Reading mutations in a minibinder for an SGNH/GDSL hydrolase

A phenylalanine on one of the target's helices lies where a helix and a strand of the starting binder come together. The target is an SGNH/GDSL hydrolase family protein from Actinomycetes, possibly a single domain of it, and the binder has 93 residues. All structures and binding effects here are computed estimates, untested by experiment.

Target sequence: MIRRAHDHGLQALGATILPFEGDSLGFYTPEREAARQALNRWIRTSGAYDGVVDFDAAVRDPQHPGRLLAAYDSGDGLHPNDAGMAAMAQAFPLKLLRR

Starting binder: QSLAEKIFDEALEEAKKPLKRKKGESEKEYIERALKEAYKRIRKLRKKNPNLSPEEVAAFDPPGFELQFLLDGDGYLYPVPSPSPEIAKKIFQ

Every mutation is in the binder. Each mutant is built on the current lead, the best design so far, and compared with it.

Q: A mutant with arginine in place of Lys28, glutamine in place of Glu66 and isoleucine in place of Leu71 binds about as well as the starting design. True or false?

A: False; it is predicted to bind better and becomes the current lead. Lys28 rests against target Gln90, whereas arginine also reaches Leu94 and hydrogen-bonds to the backbone of Ala89, Gln90 and Phe92. Position 66 trades a hydrogen bond with target Tyr49 for contact with Ile17, and Ile71 keeps the backbone pairing with target Gln11. No single mutation can be credited.

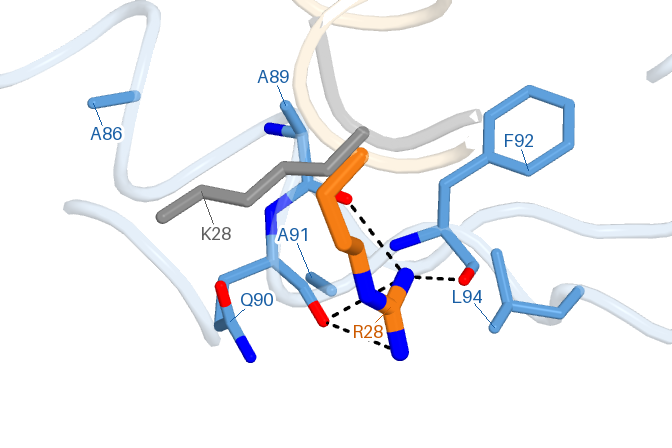
Arginine (orange) in place of Lys28 (gray), with target residues in blue, including Ala89, Gln90, Phe92 and Leu94. Throughout, dashed lines are the polar contacts of just the one model drawn; only those that persist from model to model count as bonds in the text.

Q: With tyrosine in place of Arg21 and isoleucine in place of Phe69, how does the binder compare with the current lead?

A: It is predicted to bind comparably, so the lead stays. Loop position 21 only grazes target Leu97 either way. On the strand, Ile69 keeps phenylalanine's contacts with target Leu13, Phe55 and Phe92, suggesting that this hydrophobic patch does not require a ring.

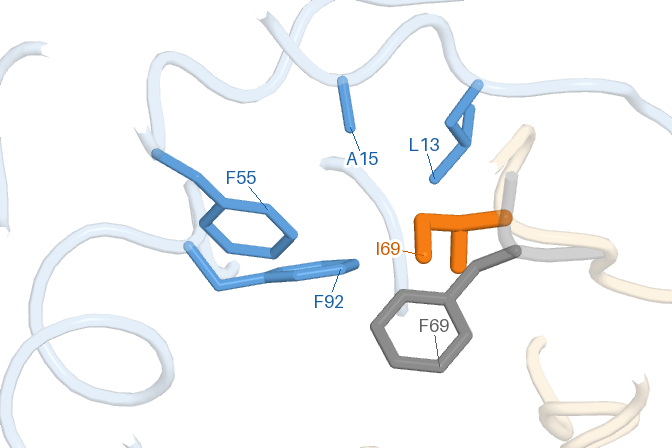
Isoleucine in place of Phe69, with target Leu13, Phe55 and Phe92.

Q: Would phenylalanine in place of Tyr30, histidine in place of Ile31 and tryptophan in place of Phe69 hurt binding?

A: Yes, they are predicted to hurt badly. Helix positions 30 and 31 both lose touch with target Leu97, while Trp69 keeps the old partners. Polar histidine may suit this greasy surface poorly, or tryptophan may crowd it.

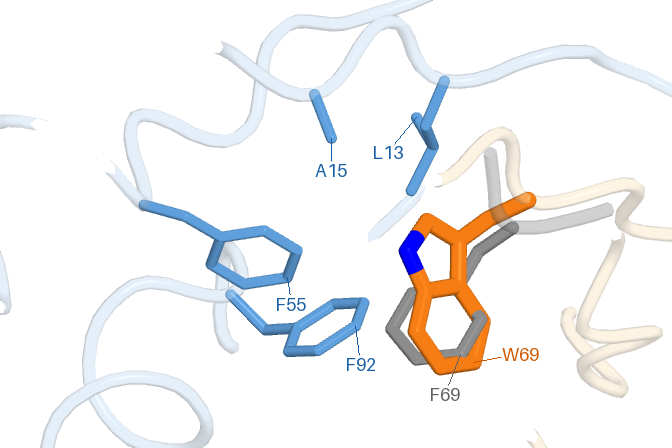
Tryptophan in place of Phe69, with target Leu13, Phe55 and Phe92.

Q: Do lysine in place of Arg28, threonine in place of Gln66 and leucine in place of Ile71 bring a gain in affinity?

A: No, predicted affinity falls. Lys28 hydrogen-bonds only to target Gln90, Thr66 still meets Ile17, and Leu71 leans on Gln11 instead of Leu13. Arginine's lost bonds or isoleucine's lost hydrophobic contact could be responsible.

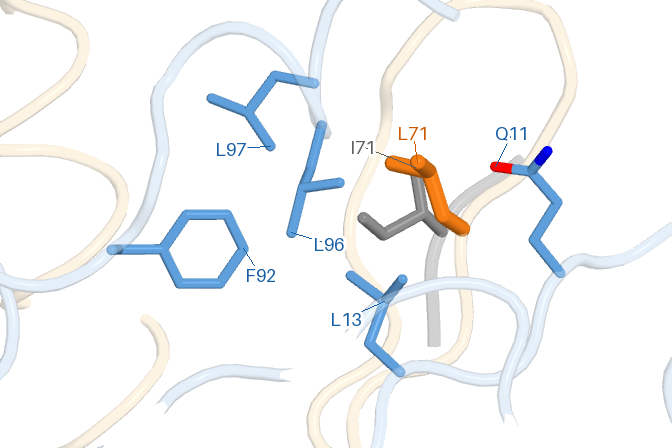
Leucine in place of Ile71, with target Gln11 and Leu13.

Q: Suppose threonine goes in place of Arg28. Is that an upgrade?

A: No, the prediction is more of a wash. Threonine sits against target Ala89 and Gln90 without arginine's backbone hydrogen bonds. Those bonds therefore seem dispensable, which turns attention to positions 66 and 71 in the earlier mutants.

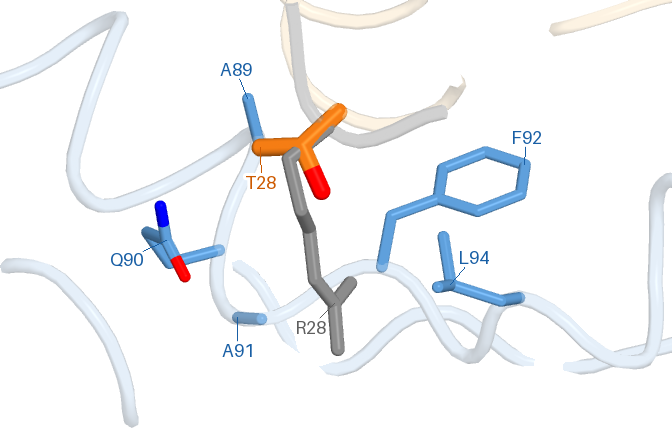
Threonine in place of Arg28, with target Ala89, Gln90, Phe92 and Leu94.

Q: Arginine in place of Glu5, aspartate in place of Glu27 and glutamine in place of Glu32 leave binding about equal. True or false?

A: True, as modeled. Arg5 puts a like charge near target Arg4, but Asp27 preserves the salt bridge with target Arg98. Gln32 keeps contact with target Ala86 and adds a hydrogen bond to the backbone of Asp82. The effects may be small or may cancel.

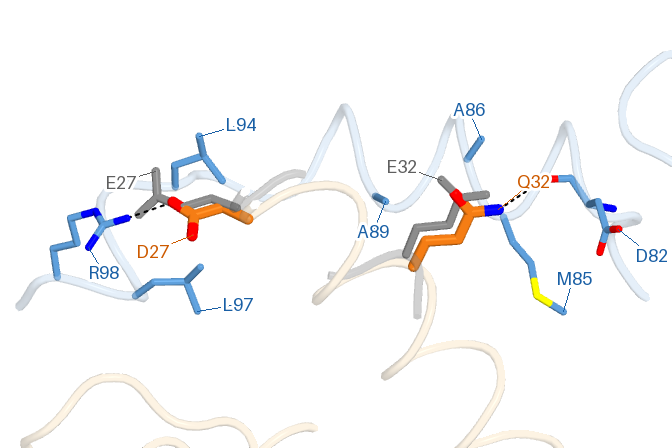
Glutamine in place of Glu32 and aspartate in place of Glu27, with target Asp82, Ala86 and Arg98.

Q: With leucine in place of Glu27 and tryptophan in place of Pro85, how does binding compare?

A: It is predicted to be worse. Leu27 touches target Leu94 but gives up Leu97 and the salt bridge with Arg98. Position 85 has no lasting target contact in either form, so the lost charge is the likelier cause.

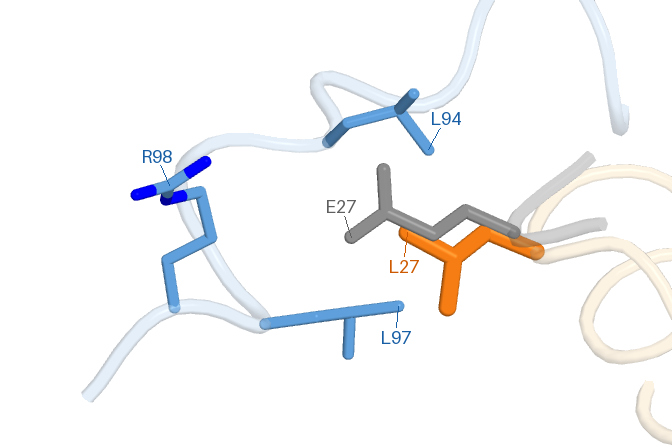
Leucine in place of Glu27, with target Leu94, Leu97 and Arg98.

Q: Would histidine in place of Tyr30, isoleucine in place of Leu35 and phenylalanine in place of Leu77 hurt binding?

A: Yes, they are expected to. His30 loses a faint contact with target Leu97, Ile35 retains Phe55, Met85, Met88 and Ala89, and Phe77 adds target Phe92. Binder Ile31 also leaves target Leu97, hinting at disturbed packing, but the cause is unclear.

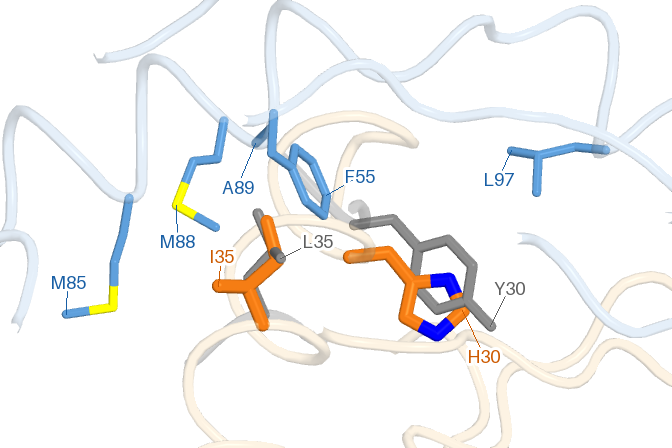
Isoleucine in place of Leu35 and histidine in place of Tyr30, with target Phe55, Met85, Met88 and Leu97.

Q: Do arginine in place of Leu12, aspartate in place of Glu32 and phenylalanine in place of Tyr78 raise affinity?

A: No, computed affinity is about unchanged. Asp32 hydrogen-bonds to the backbone of target Ala86, and Phe78 keeps Leu10. On the first helix, Arg12 leaves target Arg4 and binder Asp9 loses its salt bridge there, so this edge appears forgiving.

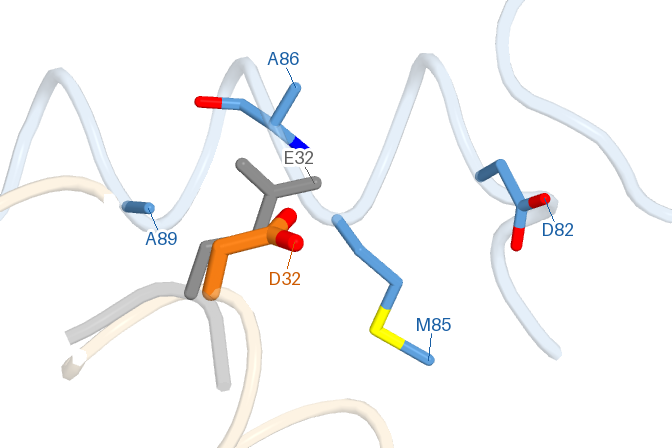
Aspartate in place of Glu32, with target Ala86 and Ala89.

Q: Suppose glutamine goes in place of Glu27. Is that an upgrade?

A: No, it is a predicted downgrade. Glutamine has nearly the same shape and touches target Leu94 and Leu97, but cannot form the salt bridge with Arg98. Together with the aspartate and leucine mutants, this points to negative charge as what matters here.

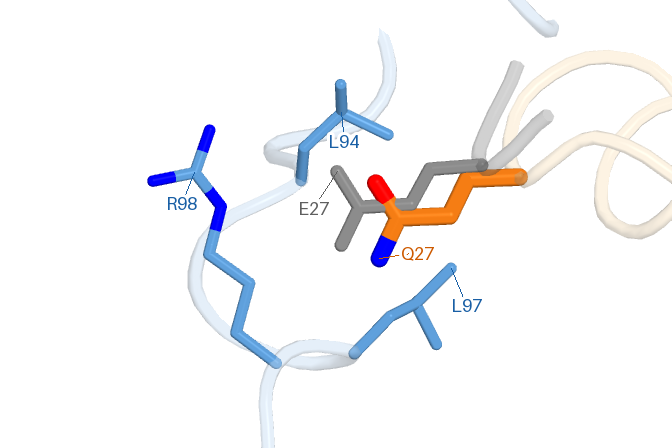
Glutamine in place of Glu27, with target Leu94, Leu97 and Arg98.

Q: Methionine in place of Ile87, tryptophan in place of Ile91 and tyrosine in place of Gln93 leave binding about equal. True or false?

A: False; predicted binding is worse. In the last helix, Met87 keeps target Leu39 but loses Ile17 and Ile43. Trp91 keeps target Phe20 and gains Ala35, but loses Ile17, Leu39 and a backbone hydrogen bond to Arg32. Position 93 stays clear of the target. Compact isoleucines may fit this hydrophobic surface better.

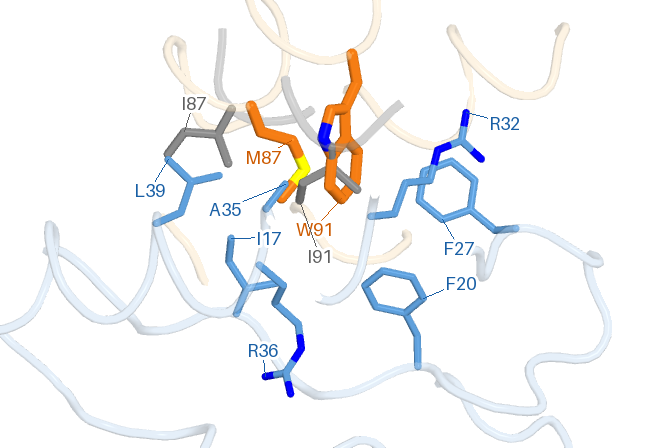
Tryptophan in place of Ile91 and methionine in place of Ile87, with target Ile17, Phe20, Arg32 and Leu39 and the old binder laid onto the new pose.

Q: With alanine in place of Pro63 and leucine in place of Phe92, how does binding compare?

A: It is modeled as worse. Loop position 63 moves from target Phe20 and Phe27 to Leu78 and His79. Leu92 makes a backbone hydrogen bond to target Arg32 but no longer lies against Phe27. Losing ring contacts with these target phenylalanines is a plausible cost.

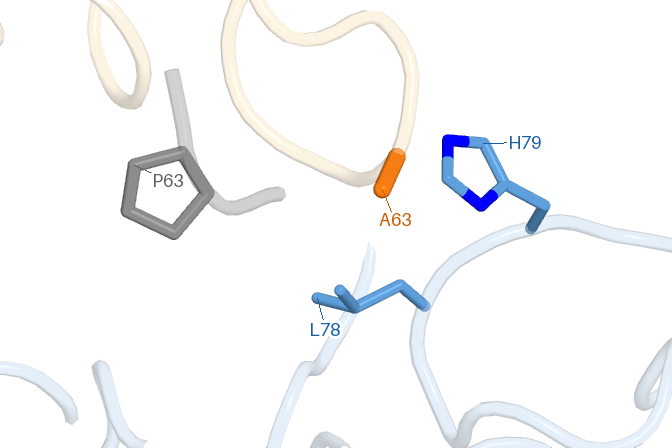
Alanine in place of Pro63, with target Leu78 and His79 and the old binder laid onto the new pose.

Q: Would glutamate in place of Asp61 hurt binding?

A: No, no real effect is predicted. The longer loop side chain trades a hydrogen bond with target His79 for contacts with Leu25 and Phe27. Nearby contacts reshuffle, suggesting that the loop has more than one workable arrangement.

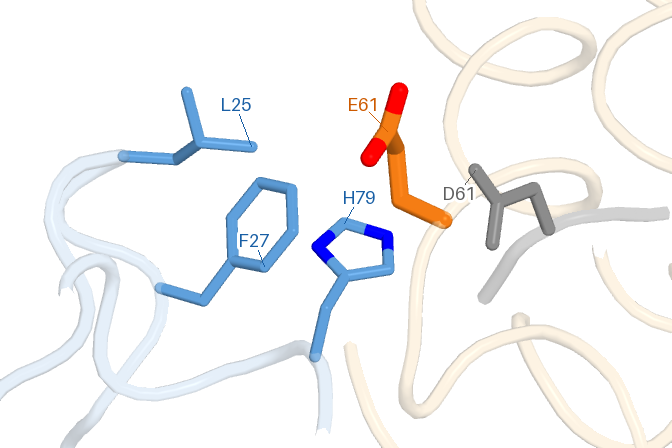
Glutamate in place of Asp61, with target Leu25, Phe27 and His79.

Q: Do aspartate in place of Glu5, phenylalanine in place of Arg21 and histidine in place of Leu35 raise affinity?

A: No, predicted affinity drops sharply. Asp5 gains a salt bridge with target Arg4, and Phe21 remains peripheral. His35 loses target Ala89 and sets a polar ring among Phe55, Met85 and Met88. Burying it among nonpolar side chains is the likeliest penalty, though it is not tested alone.

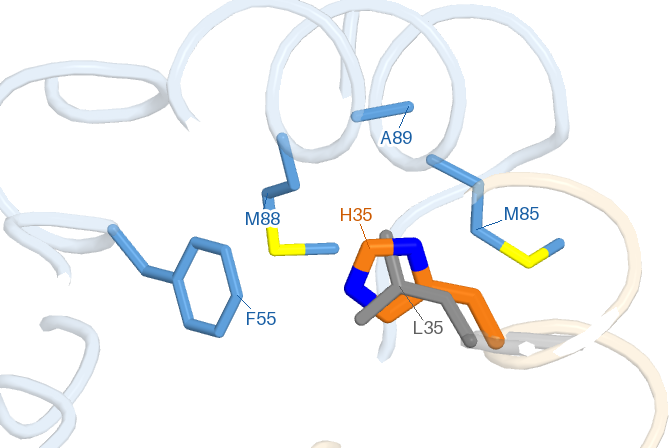
Histidine in place of Leu35, with target Phe55, Met85, Met88 and Ala89.

Q: Suppose aspartate goes in place of Glu32, tryptophan in place of Phe65 and alanine in place of Asp72. Is that an upgrade?

A: No, the model shows a downgrade. Strand residue Phe65 nestles among target Leu18, His79, Pro80, Met85 and Met88, whereas tryptophan merely brushes Ile17, perhaps being too large. Asp32, tolerated earlier, now makes only faint contact, and position 72 is marginal either way.

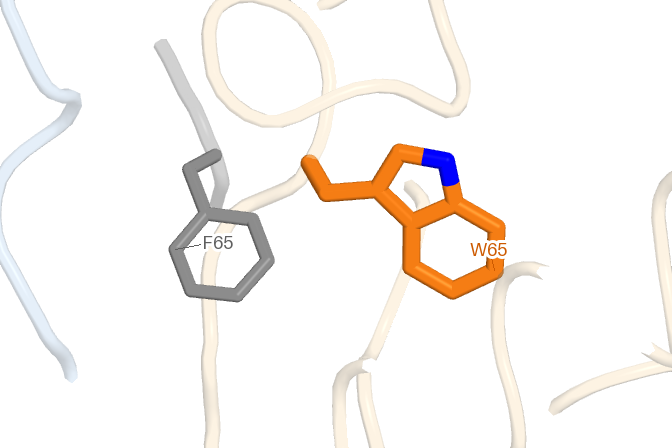
Tryptophan in place of Phe65, with the old binder laid onto the new pose and no target residue close enough to draw.

Q: Alanine in place of Glu32 and isoleucine in place of Gln68 leave binding about equal. True or false?

A: False; this mutant is predicted to bind better and becomes the current lead. Glu32 presses on target Ala86 and Ala89, while alanine only skims the surface. Position 68 goes from several faint contacts to a firm one with target Met1. Removing a charge beside nonpolar residues may help, as may isoleucine's preference for strands.

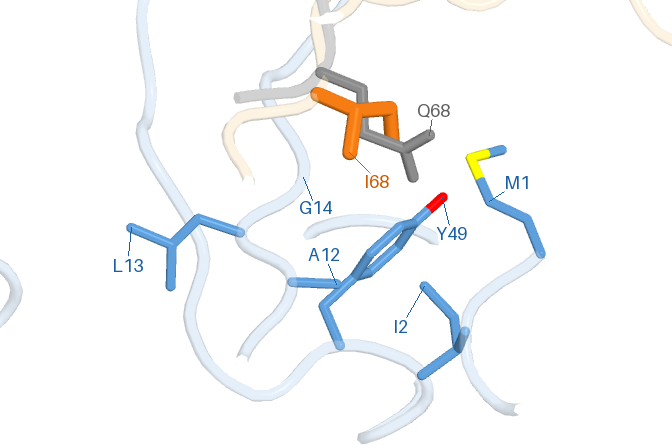
Isoleucine in place of Gln68, with target Met1, Ala12, Leu13 and Tyr49.

Q: With isoleucine in place of Ser82, how does the binder compare with the current lead?

A: It is predicted to bind better and takes over as lead. Both residues, on the second strand, only graze target Met1, so direct contact does not explain the gain. Small adjustments elsewhere, such as binder Leu77 reaching target Phe92, may contribute.

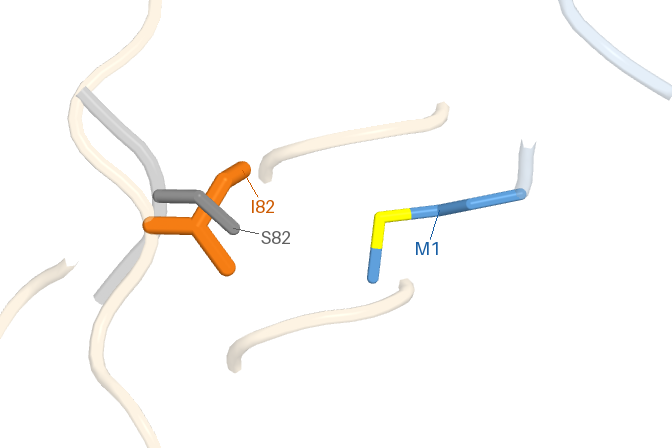
Isoleucine in place of Ser82, with target Met1.

Q: Would tyrosine in place of Gly75 hurt binding?

A: Yes, the predicted loss is large. Glycine, on the second strand, lies just within reach of target Leu97, while tyrosine finds no stable partner. The pose shifts, and binder Ile31 and Leu35 lose target Leu97 and Met85, respectively. This spot may need glycine's small size or backbone freedom.

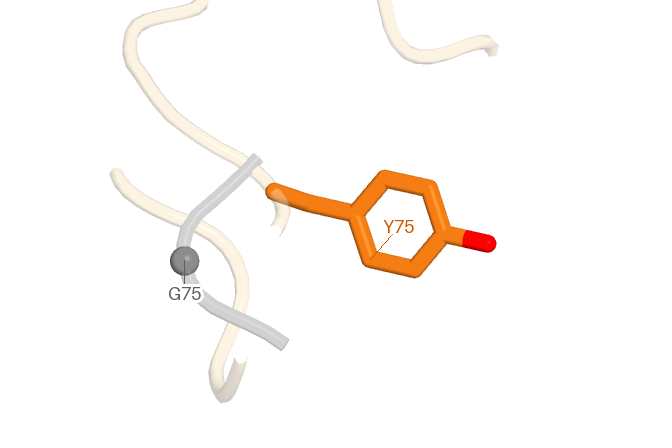
Tyrosine in place of Gly75, with the old binder laid onto the new pose and no target residue close enough to draw.

The best design overall is the Ile82 mutant, which also carries Arg28, Ala32, Gln66, Ile68 and Ile71. It is predicted to bind far better than the starting design, with a confidently modeled interface.

Final binder: QSLAEKIFDEALEEAKKPLKRKKGESEREYIARALKEAYKRIRKLRKKNPNLSPEEVAAFDPPGFQLIFLIDGDGYLYPVPIPSPEIAKKIFQ

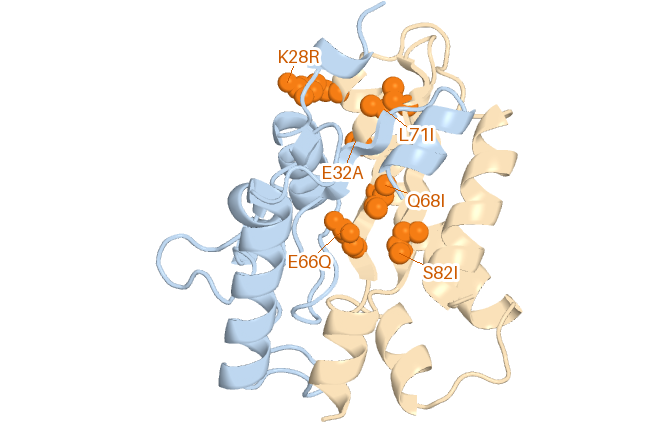
The final complex, with the target pale blue, the binder pale orange and side chains that differ from the start as orange spheres.

The predictions favor a hydrophobic core beside a paired strand. Binder Leu67, Phe69 and Ile71 pair their backbones with target Ala15, Leu13 and Gln11. Binder Ile31, Leu35, Leu67 and Phe69 cover the nonpolar surface around target Phe55, Ala89 and Phe92, and isoleucine also appears to serve at 69. Toward the edges, the models favor keeping binder Pro63, Phe65, Ile87, Ile91 and Phe92, and an acid at 27, although the final model lacks its salt bridge to target Arg98. Binder positions 28 and 61 allow some variation, while isoleucine is favored at 82 and, together with Ala32, at 68.

The clearest things to avoid, by prediction, are a neutral residue at binder position 27 and a bulky one in place of Gly75. Mutants with combined changes also warn against histidine at 31 or 35 and tryptophan at 65, 69 or 91.